Variants of a minibinder for a Streptomyces maturation protease

The target is the nickel-type superoxide dismutase maturation protease from Streptomyces.

Target sequence: MTERGSGPLLPFGVAEVTGPSMVPTLHHGDRLLVHYGAPLCPGAVAVLRHPLQQDLLIVKRLAERRGDGWWVLGDNRAAEAVDSRAFGTVPDELVLGRVRARYRGVRPGRQRSAGVVLAWLLSAVRPVPARPVSRRLRAR

Starting binder sequence: SDDDDEFPFNQPLIIVPHIDENGKPMSYYLFLIFNSNGIRYAFAMLYDENAPGGSKKLVLLAKFEDGRLEEVPLSDEQKKRLDEFSKAIFN

All structures and binding outcomes described here are computed predictions, not measurements.

The first variant carries I89V. In the starting design, which is the initial baseline, Ile89 of the binder's helix lies against target Arg100, Ala101 and Pro127 and makes a backbone hydrogen bond to Arg100. The variant comes out ahead in the prediction and becomes the baseline. Val89 still touches Arg100 and Pro127, without the hydrogen bond or Ala101. Elsewhere, binder Leu13 meets target Phe12, binder Arg81 meets target Leu122, and binder Phe7 leaves target Tyr103. The shorter side chain may let the whole binder settle differently.

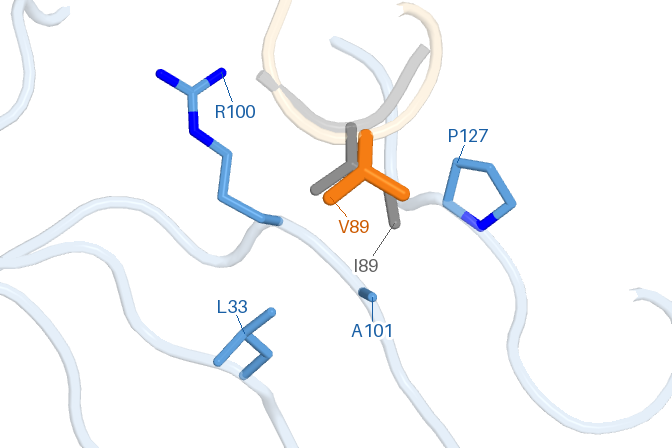
I89V, with the old side chain in gray, the new one in orange, and target Leu33, Arg100, Ala101 and Pro127 in blue. Dashes in these pictures mark polar contacts in a single prediction; the text follows the consensus of the predictions, so the two can differ.

The next variant pairs S36A with F85L. Ser36, on the binder's third strand, hydrogen-bonds to the backbone of target Gln111, while Phe85, on its helix, covers target Leu122, Val125 and Pro127. The prediction is about level with the baseline, and neither edit is kept. Ala36 only grazes target Gln111 and Val117, and Leu85 reaches only Leu122. The lost contacts may matter little, or be offset as binder Val89 meets target Ala101.

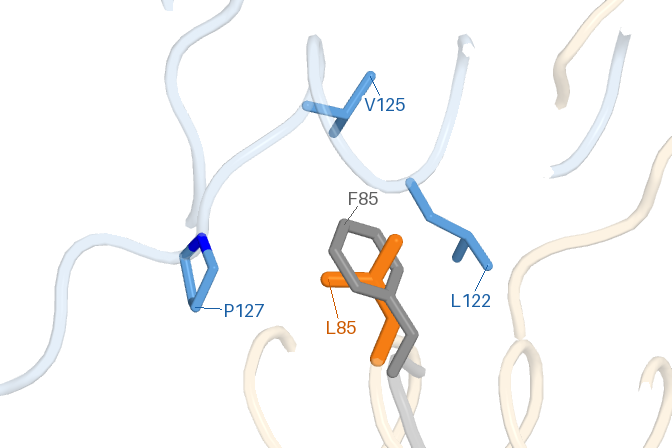
F85L beside target Leu122, Val125 and Pro127.

I15P and N35E are tried together. Binder Ile15 sits in a loop against target Leu10, and Asn35, on the binder's third strand, just brushes target Pro108. The prediction puts this variant ahead, and both edits are carried forward. Each new residue keeps its predecessor's neighbor, but the binder shifts. Its Leu13 now hydrogen-bonds to target Phe12, backbone to backbone, and its Asn91 makes backbone hydrogen bonds to target Arg98 and Arg100. Proline may hold the loop in a shape suited to pairing, although the effects of the two edits cannot be separated.

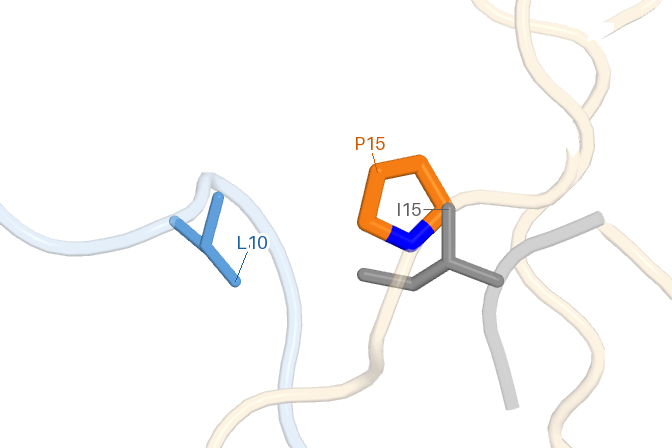
I15P next to target Leu10.

F31L alters the binder's third strand, where Phe31 rests on target Leu33 and Tyr103 and forms a backbone hydrogen bond to the latter. This variant falls behind in the prediction, so Phe31 stays. Leu31 has the same partners and the same bond, yet other contacts rearrange, and binder Met45 loses target Leu33. A broad, flat ring probably fills this site better than a smaller, branched side chain.

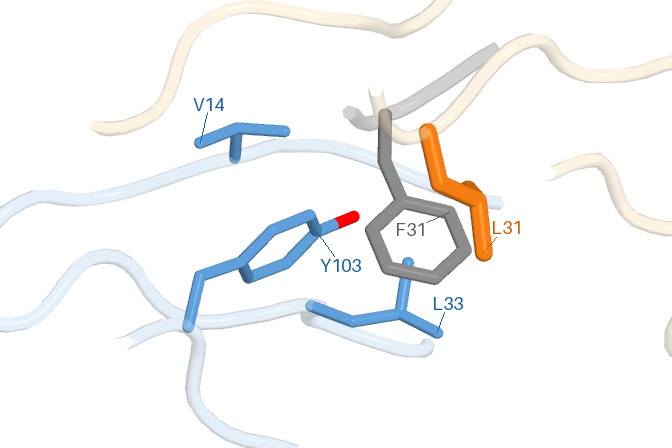
F31L among target Val14, Leu33 and Tyr103.

On the binder's fourth strand, F43N replaces a ring that lies against target Leu121 and Val125. It comes out behind in the prediction and is dropped. Asn43 touches only Leu121, while binder Phe31 picks up Val125. The likely cost is placing a small amide, which is well solvated in water, against hydrocarbon side chains that offer it no hydrogen bonds.

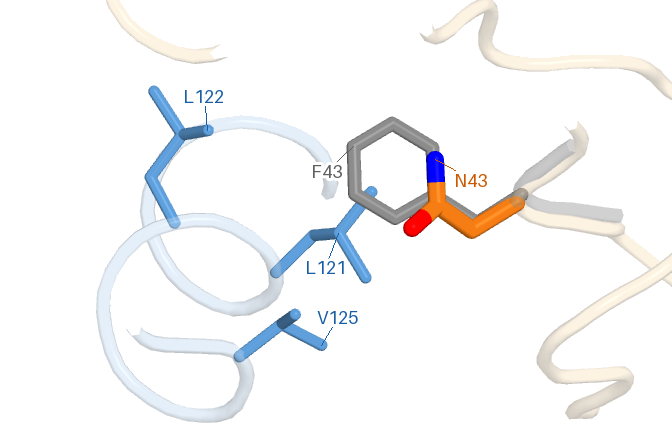
F43N with target Leu121, Leu122 and Val125.

Another variant combines F7Y, in a binder loop, with K80E, in the helix. Neither original residue has a consistent target contact in the baseline. The predicted result is essentially unchanged, and the baseline stands. Tyr7 and Glu80 also find no lasting partner, which probably explains why an added hydroxyl and a reversed charge matter so little.

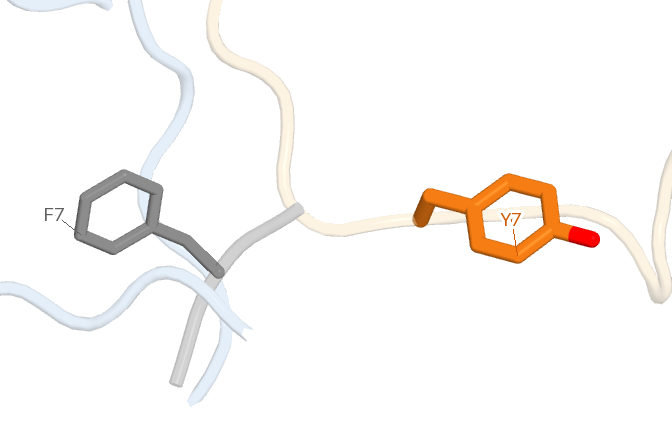
F7Y, with the old binder overlaid on the new pose and no target residue near enough to draw.

A88R changes an alanine in the binder's helix that touches target Pro127. The variant draws level in the prediction and is not adopted. Arg88 touches the same proline and gains nothing else, suggesting that its long, charged side chain extends into solvent.

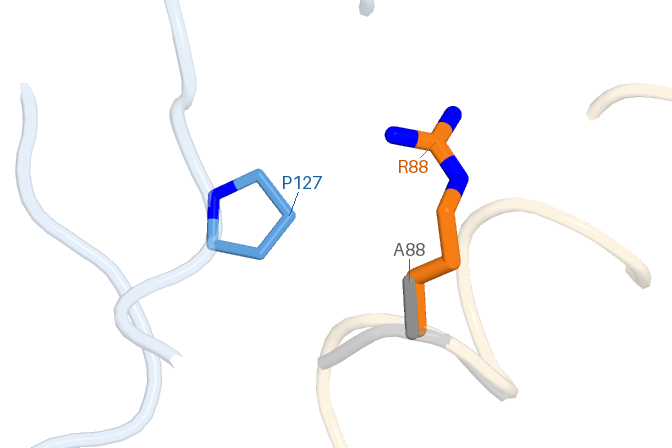
A88R beside target Pro127.

In the binder's first strand, N10L replaces an asparagine that contacts target Ala15. The prediction places it neither ahead nor behind, and Asn10 remains. Leu10 keeps Ala15 and also reaches target Val34, Tyr36 and Leu57. These largely nonpolar neighbors ought to suit leucine, so the contacts do not explain the lack of gain.

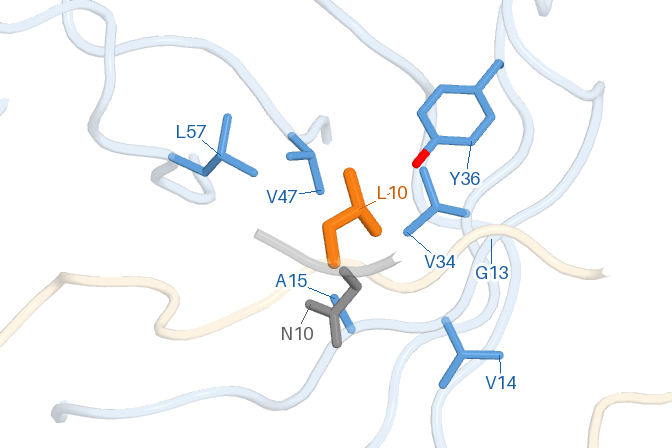
N10L among target residues including Ala15, Val34, Tyr36 and Leu57.

F9V shortens the adjacent binder loop residue, Phe9, which in this baseline leans on target Leu57. The two designs come out about even in the prediction, and the edit is set aside. Val9 lies by target Ala15 and Glu16, while binder Asn10 and Ser36 gain hydrogen bonds to the backbones of target Glu16 and Gln111, respectively. These adjustments may compensate for the missing ring.

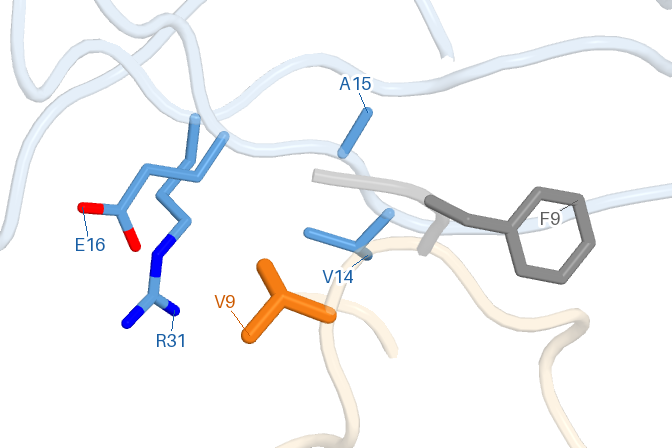
F9V near target Val14, Ala15, Glu16 and Arg31, with the old binder overlaid on the new pose.

K56P falls in another binder loop, where Lys56 touches target Phe12 and His35. This variant comes out ahead in the prediction and takes over as the baseline. Pro56 retains only Phe12. Binder Ser36 comes to rest on target Gln111, but binder Phe90 leaves target Phe12 and binder Asn91 loses its hydrogen bonds to target Arg98 and Arg100. The contacts alone do not account for the gain. One possibility is that proline, by restricting backbone rotation, steadies the loop.

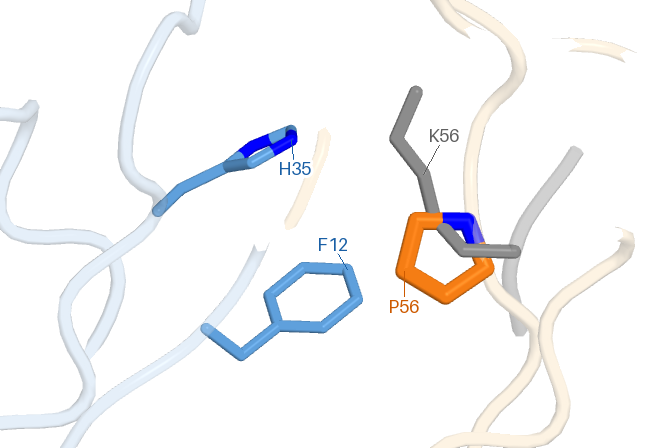
K56P with target Phe12 and His35.

L13Y enlarges binder Leu13, a loop residue that runs along target Phe12, Gly13 and Val14 and pairs its backbone with that of Phe12. In the prediction the variant lands far behind, and Leu13 is retained. Tyr13 keeps those neighbors and adds target Leu10, but the backbone hydrogen bond disappears and binder Pro12 loses its own contact with Leu10. The bulky ring probably disturbs the close approach that backbone pairing requires.

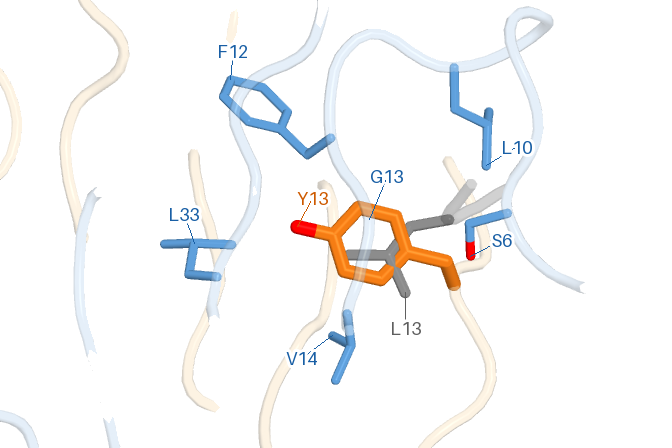
L13Y among target residues including Leu10, Phe12, Gly13 and Val14.

D2E and N37D both lie in binder loops. Asp2 has no regular partner on the target, whereas Asn37 hydrogen-bonds to the backbone of target Gln111. Together they leave the prediction much as it was, and neither is kept. Glu2 remains free, and Asp37 touches Gln111 without the bond, perhaps because a carboxylate lacks the amide's donor group. That bond appears dispensable.

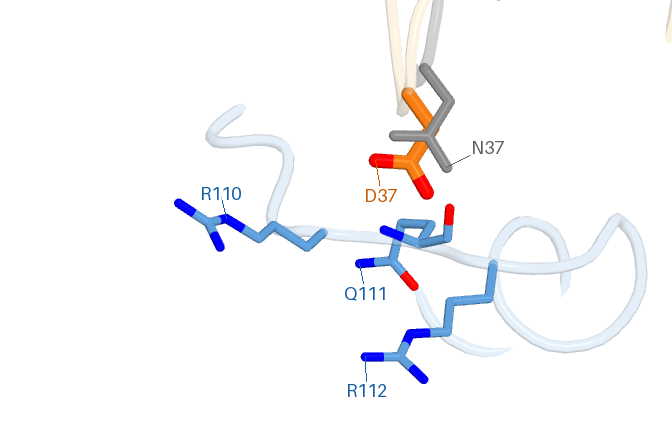
N37D beside target Arg110, Gln111 and Arg112.

F9W returns to binder Phe9, which in the current baseline lies against target Val14 and Arg31. The outcome is a near tie in the prediction, so the baseline holds. Trp9 keeps both partners and adds target Ala15. With valine and tryptophan each tolerated, this loop position seems to have no tightly shaped pocket.

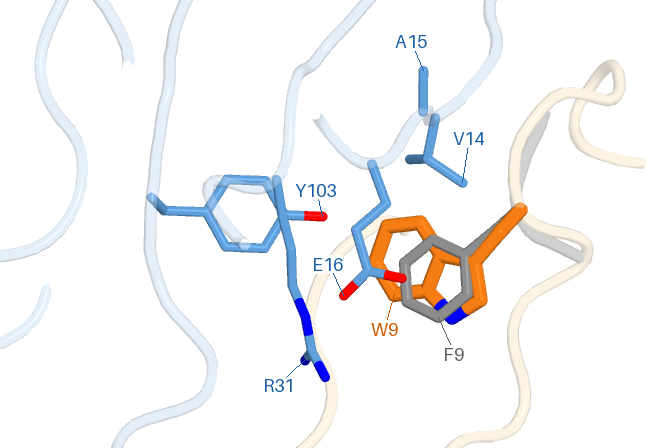
F9W near target residues including Val14, Ala15 and Arg31.

F85L is now tried alone, again replacing the ring on the binder's helix that covers target Leu122, Val125 and Pro127. It comes out level in the prediction and is not carried forward. This time Leu85 preserves all those contacts. The patch seems to accept a sizable nonpolar side chain, aromatic or not.

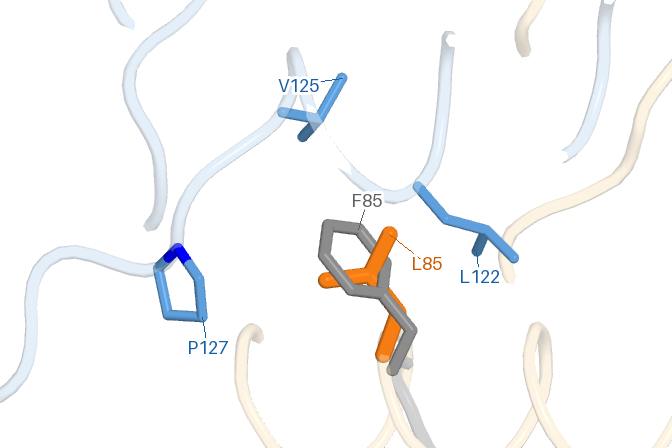
F85L as a single edit, with target Leu122, Val125 and Pro127.

N10Y revisits binder Asn10, which now touches target Ala15 and shares a backbone hydrogen bond with target Val14. The prediction hardly moves, and asparagine stays. Tyr10 gives up those interactions for contacts with target Gly13, Val34 and Tyr36, while binder Phe9 pairs its backbone with that of target Glu16. The gains and losses plausibly cancel.

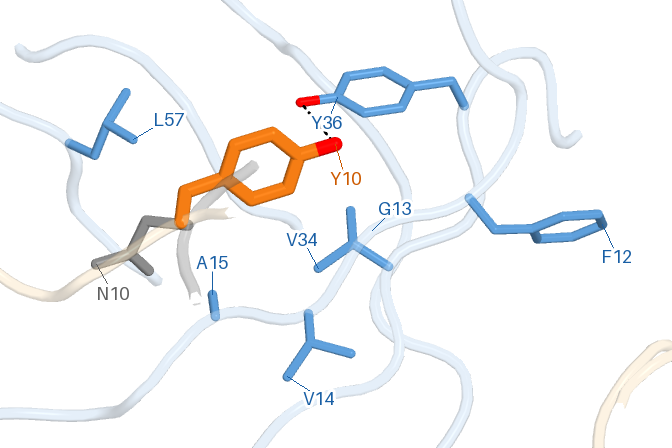
N10Y among target residues including Gly13, Val14, Ala15, Val34 and Tyr36.

P12I replaces a proline in the binder's first strand that sits against target Leu10 and Tyr36. The variant runs even with the baseline in the prediction and is left aside. Ile12 holds both contacts and extends to target Pro8, so either nonpolar residue seems adequate here.

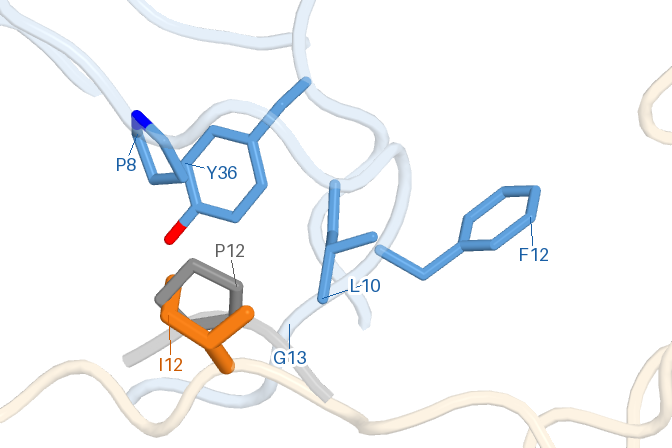
P12I with target residues including Pro8, Leu10 and Tyr36.

The best design overall carries I15P, N35E, K56P and I89V, and it comes out far ahead of the starting design in the prediction, with a confidently modelled interface.

Final binder sequence: SDDDDEFPFNQPLIPVPHIDENGKPMSYYLFLIFESNGIRYAFAMLYDENAPGGSPKLVLLAKFEDGRLEEVPLSDEQKKRLDEFSKAVFN

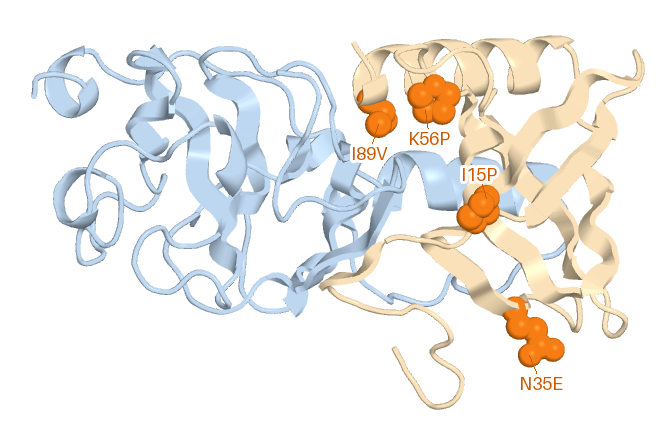
The whole final complex, with the target in pale blue, the binder in pale orange, and side chains that differ from the start as orange spheres.

For this target, the predictions favor backbone pairing supported by well-fitted nonpolar side chains. Binder Asn10 and Leu13 pair with target Val14 and Phe12, and leucine is strongly preferred to tyrosine at position 13. Phenylalanine is favored at binder position 31, against target Leu33 and Tyr103, and at position 43, against target Leu121 and Val125. Binder Tyr29, Leu32, Phe34, Met45 and Tyr47 extend this largely hydrophobic face, though no variant tests them. On the binder's helix, position 85 accepts phenylalanine or leucine, and position 89 does better with valine than isoleucine. Proline is favored in the binder's loops at position 56 and, in company with Glu35, at position 15.

The predictions argue against crowding the backbone pairing at binder position 13, shrinking the ring at 31, or placing a small polar residue at 43. They show little reward for extra contacts at positions 9, 10 and 12, or for the charge changes tried at 37, 80 and 88.